# Designing a minibinder against a DUF7079 domain

A helical phenylalanine is the landmark of this site on the DUF7079 domain-containing protein from Zooshikellaceae. Leucines lie around it, and loops nearby offer acidic side chains and backbone hydrogen-bonding groups. The structures and outcomes here are all model predictions, so experiments could tell a different story.

Target sequence: MKKQQQEYYEIAWYSISELFLDTELKGLELKFIAKQLLQTPFTESELNEILIYDVAPVCYGNLLATTGVWEGFDKEWLFSEIQNNKSKNQKIFRLKCKLIKCFYGSALQSQWTIVLEKLRNLRSDCSIP

Starting binder, 75 residues: MSEERRERKLRIASIILKRMLKFLEKIKKSKDPEKKIAVEIALEMIEQMKNNGLISEEGKREYERIKEEIRRANQ

The predicted pose of the binder on its target:
């Protein structure tokens, strides 16, 4: 159902956006993000695409601001900006996303890797017979 | 903004700036349309960091040199 699919995306969007907050994220916060993503059926490959093409192009500027958002992004703003980007020329937009990733990746790579590791472990526990 | 949060922000900005300046040095005079878009994005991001006080004086000098070279190449 399209409504159910949209709800899964909104969970992933908000959870992944927390990586861009102007605050230090430790193991407990990273595990919380992984638990939120556990509610979605997305593969790790799909979650990487959501990070690169949906969330980072909206949120990466928070890394470059003097005082960034540190408690949480406004959900209505975040989801609206992600949807607005889908109306752009996708060839040019996706090129921009790849370039932006080249710059922020070293700042966020270890945290994202930890999130995906925690998610993988949580999914494995649920699958054990 | 707390001192710890500012120090973290400056550390992150330094990492990003170094990557962006290295990238710009490699492609600043390219005629390839995709690389021209990449140059524009990088300049925009560095300008934002500069205006927000997130780059060192050494970083500013390198950025201004590269920006001038790109401006001249486009004339």
């Amino acid at each position: 159902m399209k409504k159910q699919q949209q709800e899964y995306y909104e969970i992933a969007w908000y959870s992944i956006s927390e990586l861009f907050l102007d605050t230090e994220l430790k193991g407990l916060e990273l595990k919380f993000i992984a638990k939120q993503l556990l509610q979605t059926p997305f593969t790790e490959s799909e979650l990487n695409e959501i990070l690169i093409y949906d969330v980072a192009p909206v949120c990466y500027g928070n890394l470059l601001a003097t005082t960034g958002v540190w408690e949480g992004f406004d959900k209505e703003w975040l989801f609206s900006e992600i949807q607005n980007n889908k109306s752009k020329n996708q060839k040019i937009f996706r090129l921009k996303c790849k370039l932006i990733k080249c710059f922020y990746g070293s700042a966020l790579q270890s945290q994202w890797t930890i999130v995906l590791e925690k998610l993988r472990n949580l999914r494995s526990d649920c699958s054990i017979p | 903004m707390s001192e710890e949060r500012r120090e973290r922000k400056l550390r992150i900005a330094s990492i990003i700036l170094k990557r962006m300046l290295k990238f710009l040095e490699k492609i600043k005079k390219s005629k390839d349309p995709e690389k021209k878009i990449a140059v524009e994005i990088a300049l925009e991001m560095i300008e934002q960091m500069k205006n927000n006080g997130l780059i060192s004086e050494e970083g500013k000098r390198e950025y201004e040199r590269i920006k001038e070279e790109i401006r001249r190449a486009n004339q």

That phenylalanine is Phe103, and the binder approaches it with two helices. Helix 1 also reaches the target's Asp22 loop, while helix 2 runs from the target's Leu95 to Leu64 and Thr66. Each variant makes one replacement in the best design so far and is compared with it.

## 1. R5K

R5K, in helix 1, performs about as well in silico as the starting design and is not kept. The binder's Arg5 hydrogen-bonds to the backbone of target Asp22 and rests against Trp70, whereas lysine only grazes Thr23. Those particular contacts seem dispensable, at least while the positive charge remains.

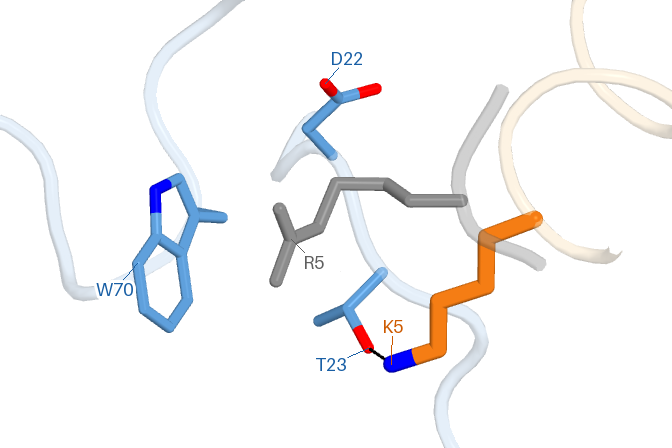
R5K with target Asp22, Thr23 and Trp70; in the close-ups, the old side chain is gray, the new one orange and the target's residues blue. These views use one predicted model apiece and draw its polar contacts as dashes; the text counts only contacts that most of the models share.

## 2. M49F

With M49F in helix 2, the in silico result is essentially unchanged, so methionine stays. Both side chains lie against target Leu64, while the binder's Ile16 trades Leu64 for Tyr104. The aromatic ring apparently does the same hydrophobic job without adding anything.

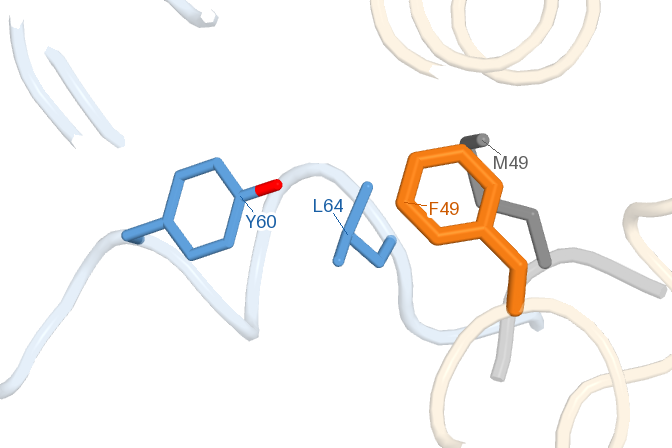
M49F beside target Tyr60 and Leu64.

## 3. M20A

M20A outperforms the starting design in silico and becomes the best design so far. This helix 1 position faces target Phe103, and alanine still touches the ring despite being much shorter than methionine. The binder's Ile12 also gains contact with target Ala107. A plausible reading is that removing bulk lets the helix settle more comfortably against the target.

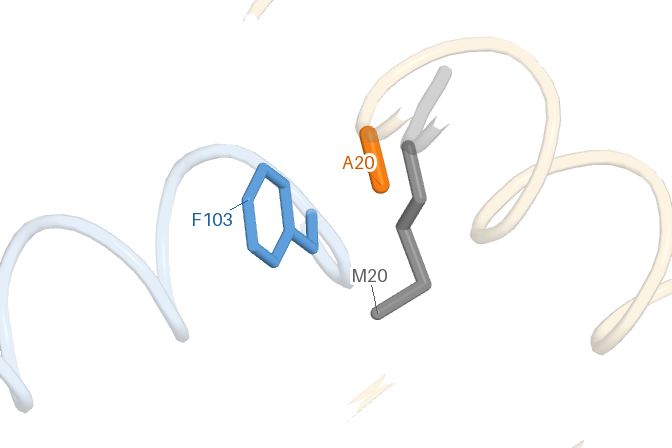
M20A facing target Phe103.

## 4. E34D

E34D makes no real difference in silico and is not adopted here. In the M20A design, Glu34 of helix 2 forms a salt bridge with target Lys91. Aspartate keeps the charge but is a carbon shorter, and it only brushes Lys91 and Leu95. The salt bridge therefore seems to contribute little.

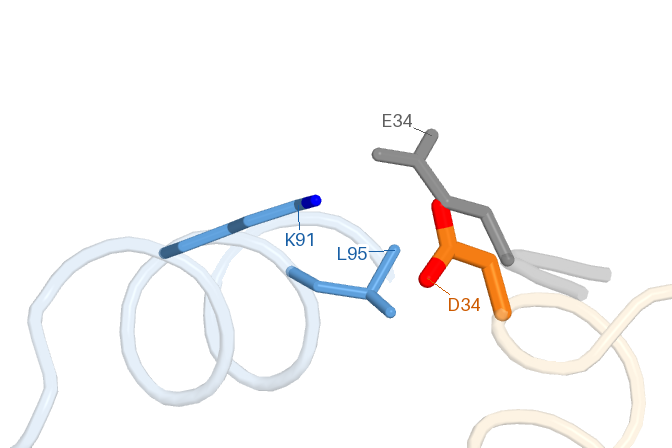
E34D near target Lys91 and Leu95.

## 5. N52D

The N52D variant underperforms in silico. Asn52, in helix 2, hydrogen-bonds to the backbone of target Leu64, and its own backbone bonds to Thr66. Aspartate keeps the latter and adds a bond to the Thr66 backbone, but loses Leu64. Asparagine's amide can donate a hydrogen to a backbone carbonyl and a carboxylate cannot, which may explain the drop. The binder's Ile41 also loses touch with target Leu99.

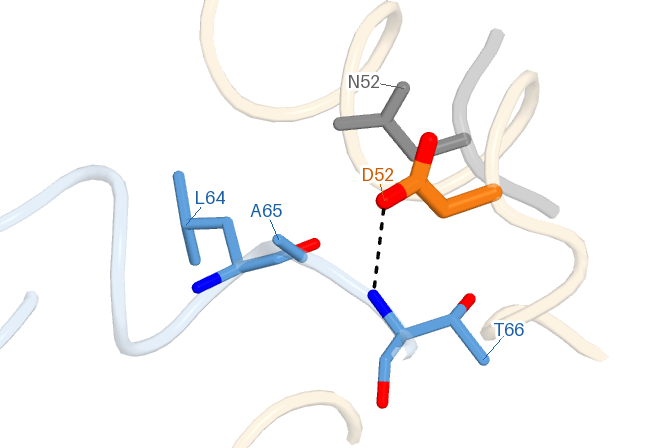
N52D alongside target Leu64, Ala65 and Thr66.

## 6. R5L

R5L also underperforms the best design so far in silico. Leucine remains against target Asp22 but gives up arginine's backbone hydrogen bond and its contact with Trp70. Since lysine loses these too at no evident cost, the likelier problem is replacing a positive charge with a hydrophobic group beside an acidic loop.

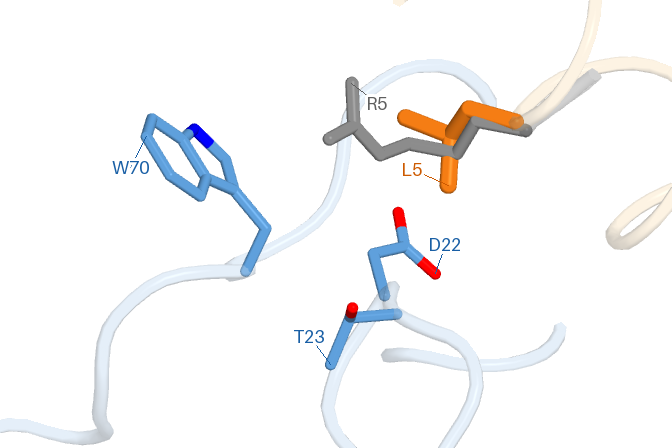
R5L with target Asp22, Thr23 and Trp70.

## 7. K9Q

Replacing the helix 1 lysine, K9Q, gives a variant that underperforms in silico. Lys9 forms a salt bridge with target Asp22, hydrogen-bonds to the backbones of Asn62, Leu63 and Ala65, and leans on the last two. Glutamine bonds only to the Ala65 and Thr66 backbones. An ammonium group is well suited to sitting between a carboxylate and backbone carbonyls, and a neutral amide is probably a poor stand-in.

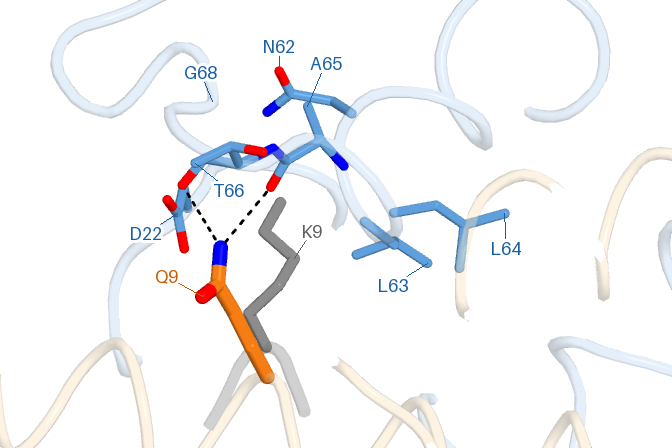
K9Q among target Asp22, Asn62, Leu63, Leu64, Ala65, Thr66 and Gly68.

## 8. A42H

A42H underperforms in silico by a large margin. Ala42 sits in helix 2, directly against target Phe103. With histidine there, the complex cannot be placed reliably, so there are no new contacts to interpret. The likely cause is a bulky, polar ring in a hydrophobic space that fits a methyl group.

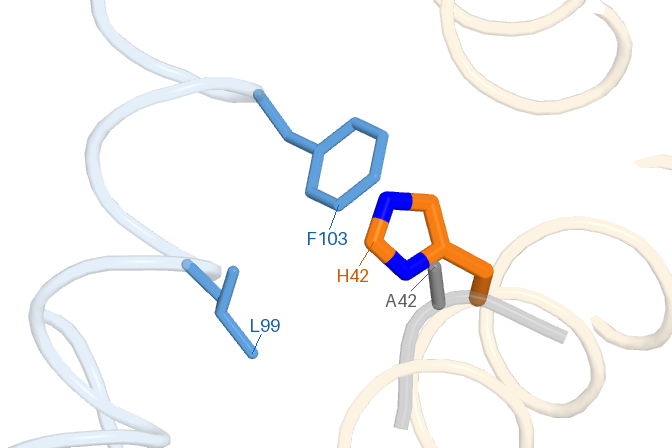
A42H with target Leu99 and Phe103.

## 9. K9S

In silico, K9S underperforms the best design so far. Serine retains the hydrogen bond to the target's Ala65 backbone, but lysine's other bonds and the Asp22 salt bridge disappear. The binder's Arg5 and Arg19 also lose hydrogen bonds, to Asp22 and Ser106 respectively, and new contacts from its Leu54 to Ala65 and Thr66 do not compensate. Together with glutamine, this suggests that position 9 needs charge as well as reach.

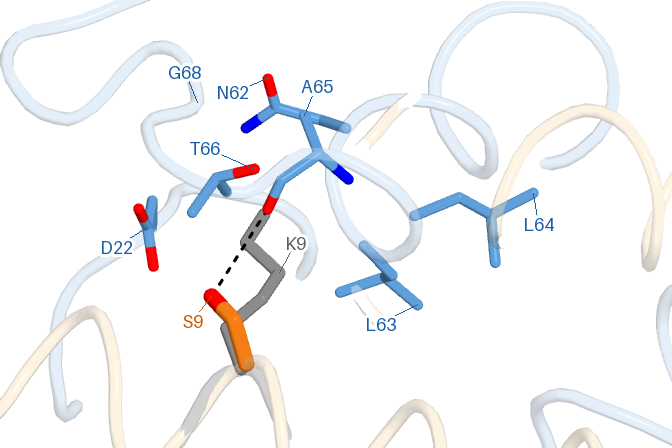
K9S among target Asp22, Asn62, Leu63, Leu64, Ala65, Thr66 and Gly68.

## 10. R19D

The charge reversal R19D comes out about level in silico and is not kept. Arg19, in helix 1, lies against target Phe103 and hydrogen-bonds to Ser106 and the Cys102 backbone. Aspartate keeps only the Ser106 bond, while other helix 1 contacts shift, including new ones from Ile15 to target Ala107 and Ile16 to Leu63. Charge appears to matter much less here than near Asp22.

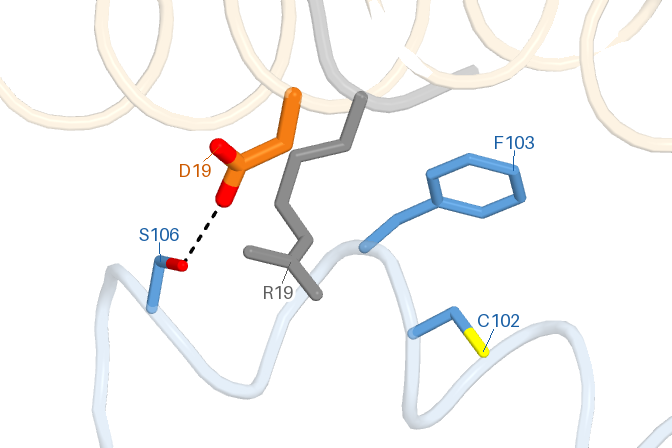
R19D next to target Cys102, Phe103 and Ser106.

## 11. A38M

A38M outperforms the M20A design in silico, and the best design so far now carries both replacements. Ala38, in helix 2, hardly reaches target Leu99, whereas methionine lies across both Leu95 and Leu99. A flexible hydrophobic chain seems to cover surface that alanine leaves unused. The gain comes even though the binder's Lys9 loses its Leu63 backbone bond and its side-on contact with Ala65.

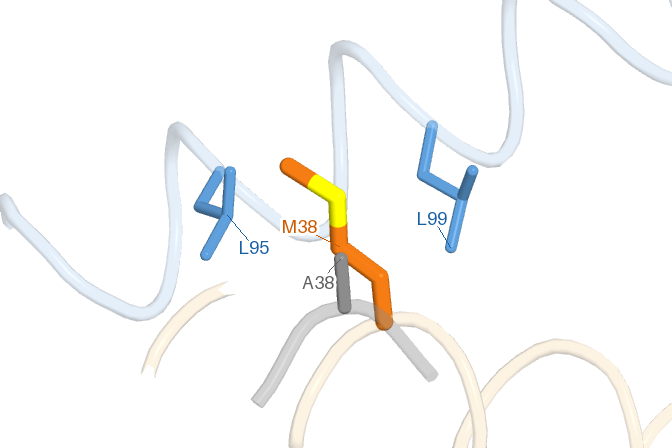
A38M with target Leu95 and Leu99.

## 12. N52Q

With N52Q, the design underperforms in silico. Glutamine touches target Ala65 and makes additional hydrogen bonds with Thr66, but lacks asparagine's bond to the Leu64 backbone. Aspartate loses that same bond, so the position seems to need an amide of just the right length. Extra hydrogen bonds do not necessarily make up for a well-placed one.

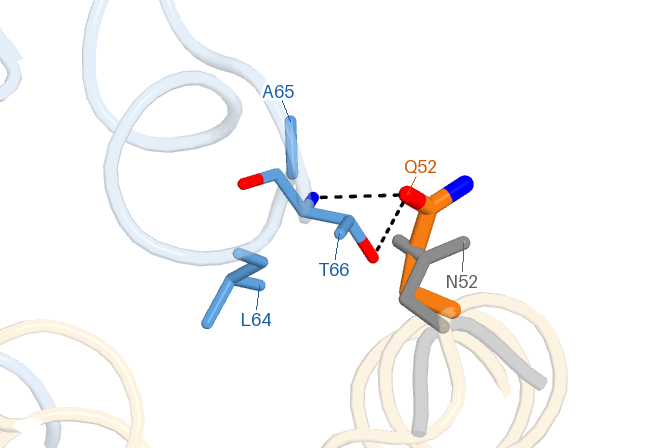
N52Q alongside target Leu64, Ala65 and Thr66.

## 13. M45L

M45L roughly matches the best design so far in silico, and methionine is retained. From helix 2, either side chain contacts target Tyr60, Leu64 and Phe103. Leucine is similar in size and hydrophobicity, which presumably lets it fill the same space.

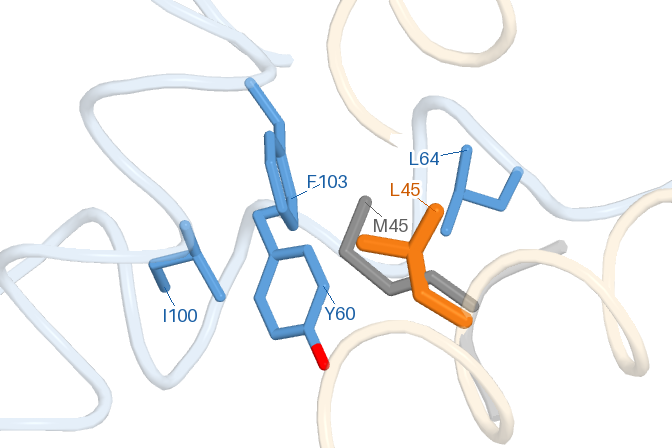
M45L amid target Tyr60, Leu64, Ile100 and Phe103.

## 14. E34D

Made in the design that now contains Met38, E34D outperforms the best design so far in silico and is carried forward. Both glutamate and aspartate touch target Leu95, and neither forms a salt bridge with Lys91 in this background. The contacts do not explain the gain. Met38 is one helical turn away and may change what fits here, but that is speculation.

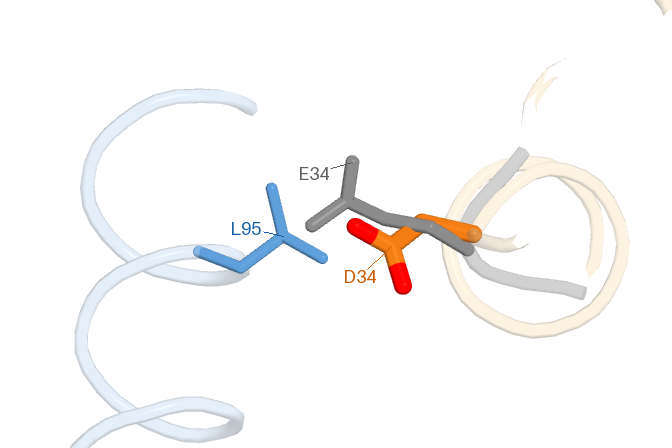
E34D beside target Leu95.

## 15. Q48F

The Q48F variant underperforms in silico. Gln48, in helix 2, rests on target Leu64, and phenylalanine extends that contact to Ala65. However, the binder's Asn52 swaps its Leu64 backbone bond for bonds to Thr66, and its Ile16 moves from Leu63 to Tyr104. The ring may be disturbing its neighbor, since the same Leu64 bond is lost in both replacements at position 52.

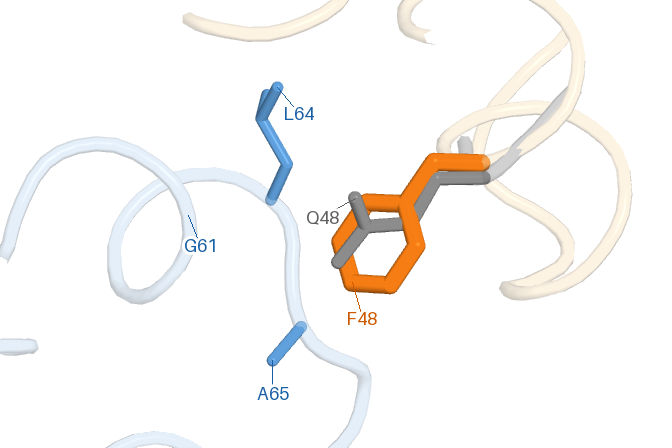
Q48F near target Gly61, Leu64 and Ala65.

## 16. R19K

R19K leaves in silico performance about where it is, so arginine stays. Lysine still lies against target Phe103 and hydrogen-bonds to Ser106 instead of the Cys102 backbone. The binder's Ile15 also picks up Ser106. As with aspartate, the position seems tolerant of different polar side chains.

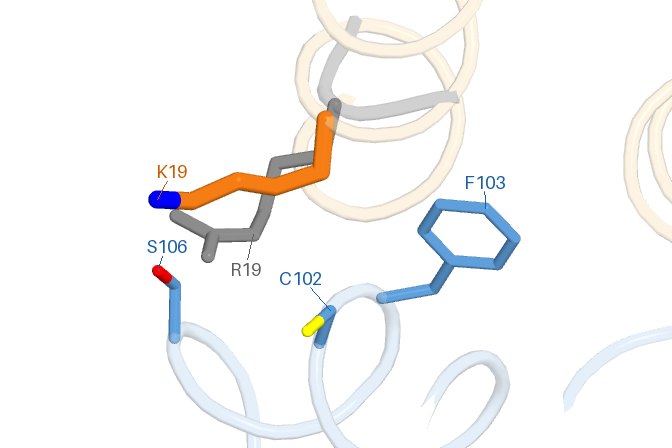
R19K next to target Cys102, Phe103 and Ser106.

## 17. M45Y

M45Y underperforms the best design so far in silico. Here Met45 contacts target Tyr60, Leu64, Ile100 and Phe103. Tyrosine reaches Lys96 but loses Phe103, and the binder's Met38 comes away from Leu99. Leucine keeps Phe103 and is tolerated, so the larger, rigid ring probably fits this hydrophobic space poorly.

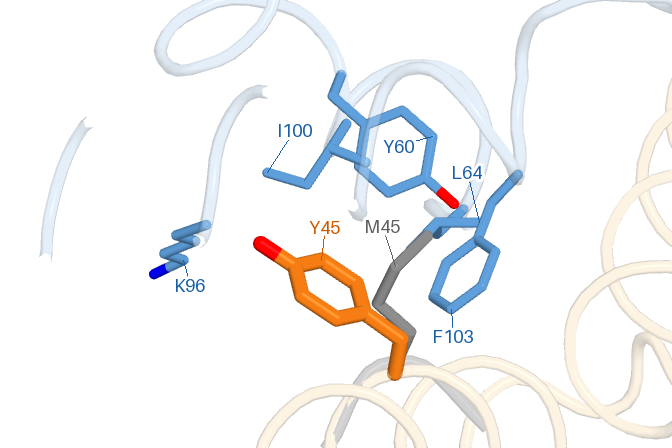
M45Y amid target Tyr60, Leu64, Lys96, Ile100 and Phe103.

## 18. A20F

A20F heavily underperforms in silico. Phenylalanine touches target Phe103 just as alanine does, but contacts fail elsewhere: the binder's Arg8 loses its bond to the Thr23 backbone, Ile16 loses Leu63 and Met38 loses Leu95. Losses on both helices suggest that the ring wedges the binder out of position. That fits the trend here, with alanine ahead of methionine and phenylalanine far behind alanine.

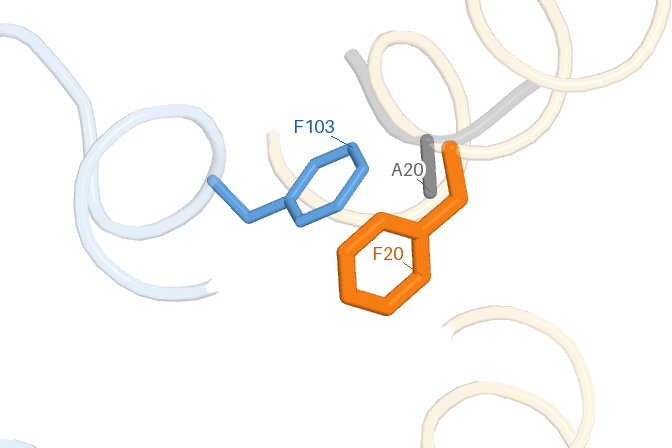
A20F facing target Phe103.

## The final design

The best design overall combines M20A, A38M and E34D. It outperforms the starting design by a wide margin in silico, and its interface is predicted with confidence.

Final sequence: MSEERRERKLRIASIILKRALKFLEKIKKSKDPDKKIMVEIALEMIEQMKNNGLISEEGKREYERIKEEIRRANQ

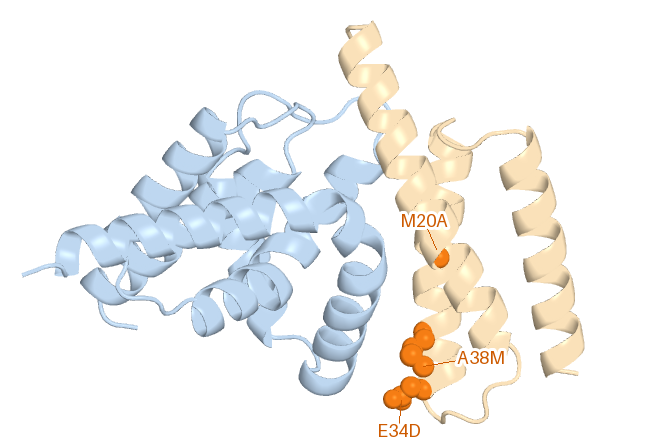
The final complex, with the target in pale blue, the binder in pale orange and the side chains that differ from the start as orange spheres.

## What the target wants from a binder

The predictions favor a close hydrophobic fit around target Phe103, with alanine at binder positions 20 and 42 and a medium-sized aliphatic residue, methionine or leucine, at 45. Ile16, Phe23 and Ile41 complete this surface, though none is varied. Extra size helps at position 38, where methionine covers target Leu95 and Leu99.

On the polar side, the predictions favor lysine at binder position 9, linking target Asp22 to the backbone around Asn62 and Ala65. They also favor a positive residue at 5 and asparagine at 52, bonded to the Leu64 backbone. Aspartate is preferred at 34, but only in the design containing Met38, while positions 19 and 49 tolerate the alternatives tried.

The changes to avoid, as modelled, are rings at binder positions 20, 42, 45 and 48, loss of the positive charge at 5 or 9, and anything that disrupts the Asn52 bond to target Leu64.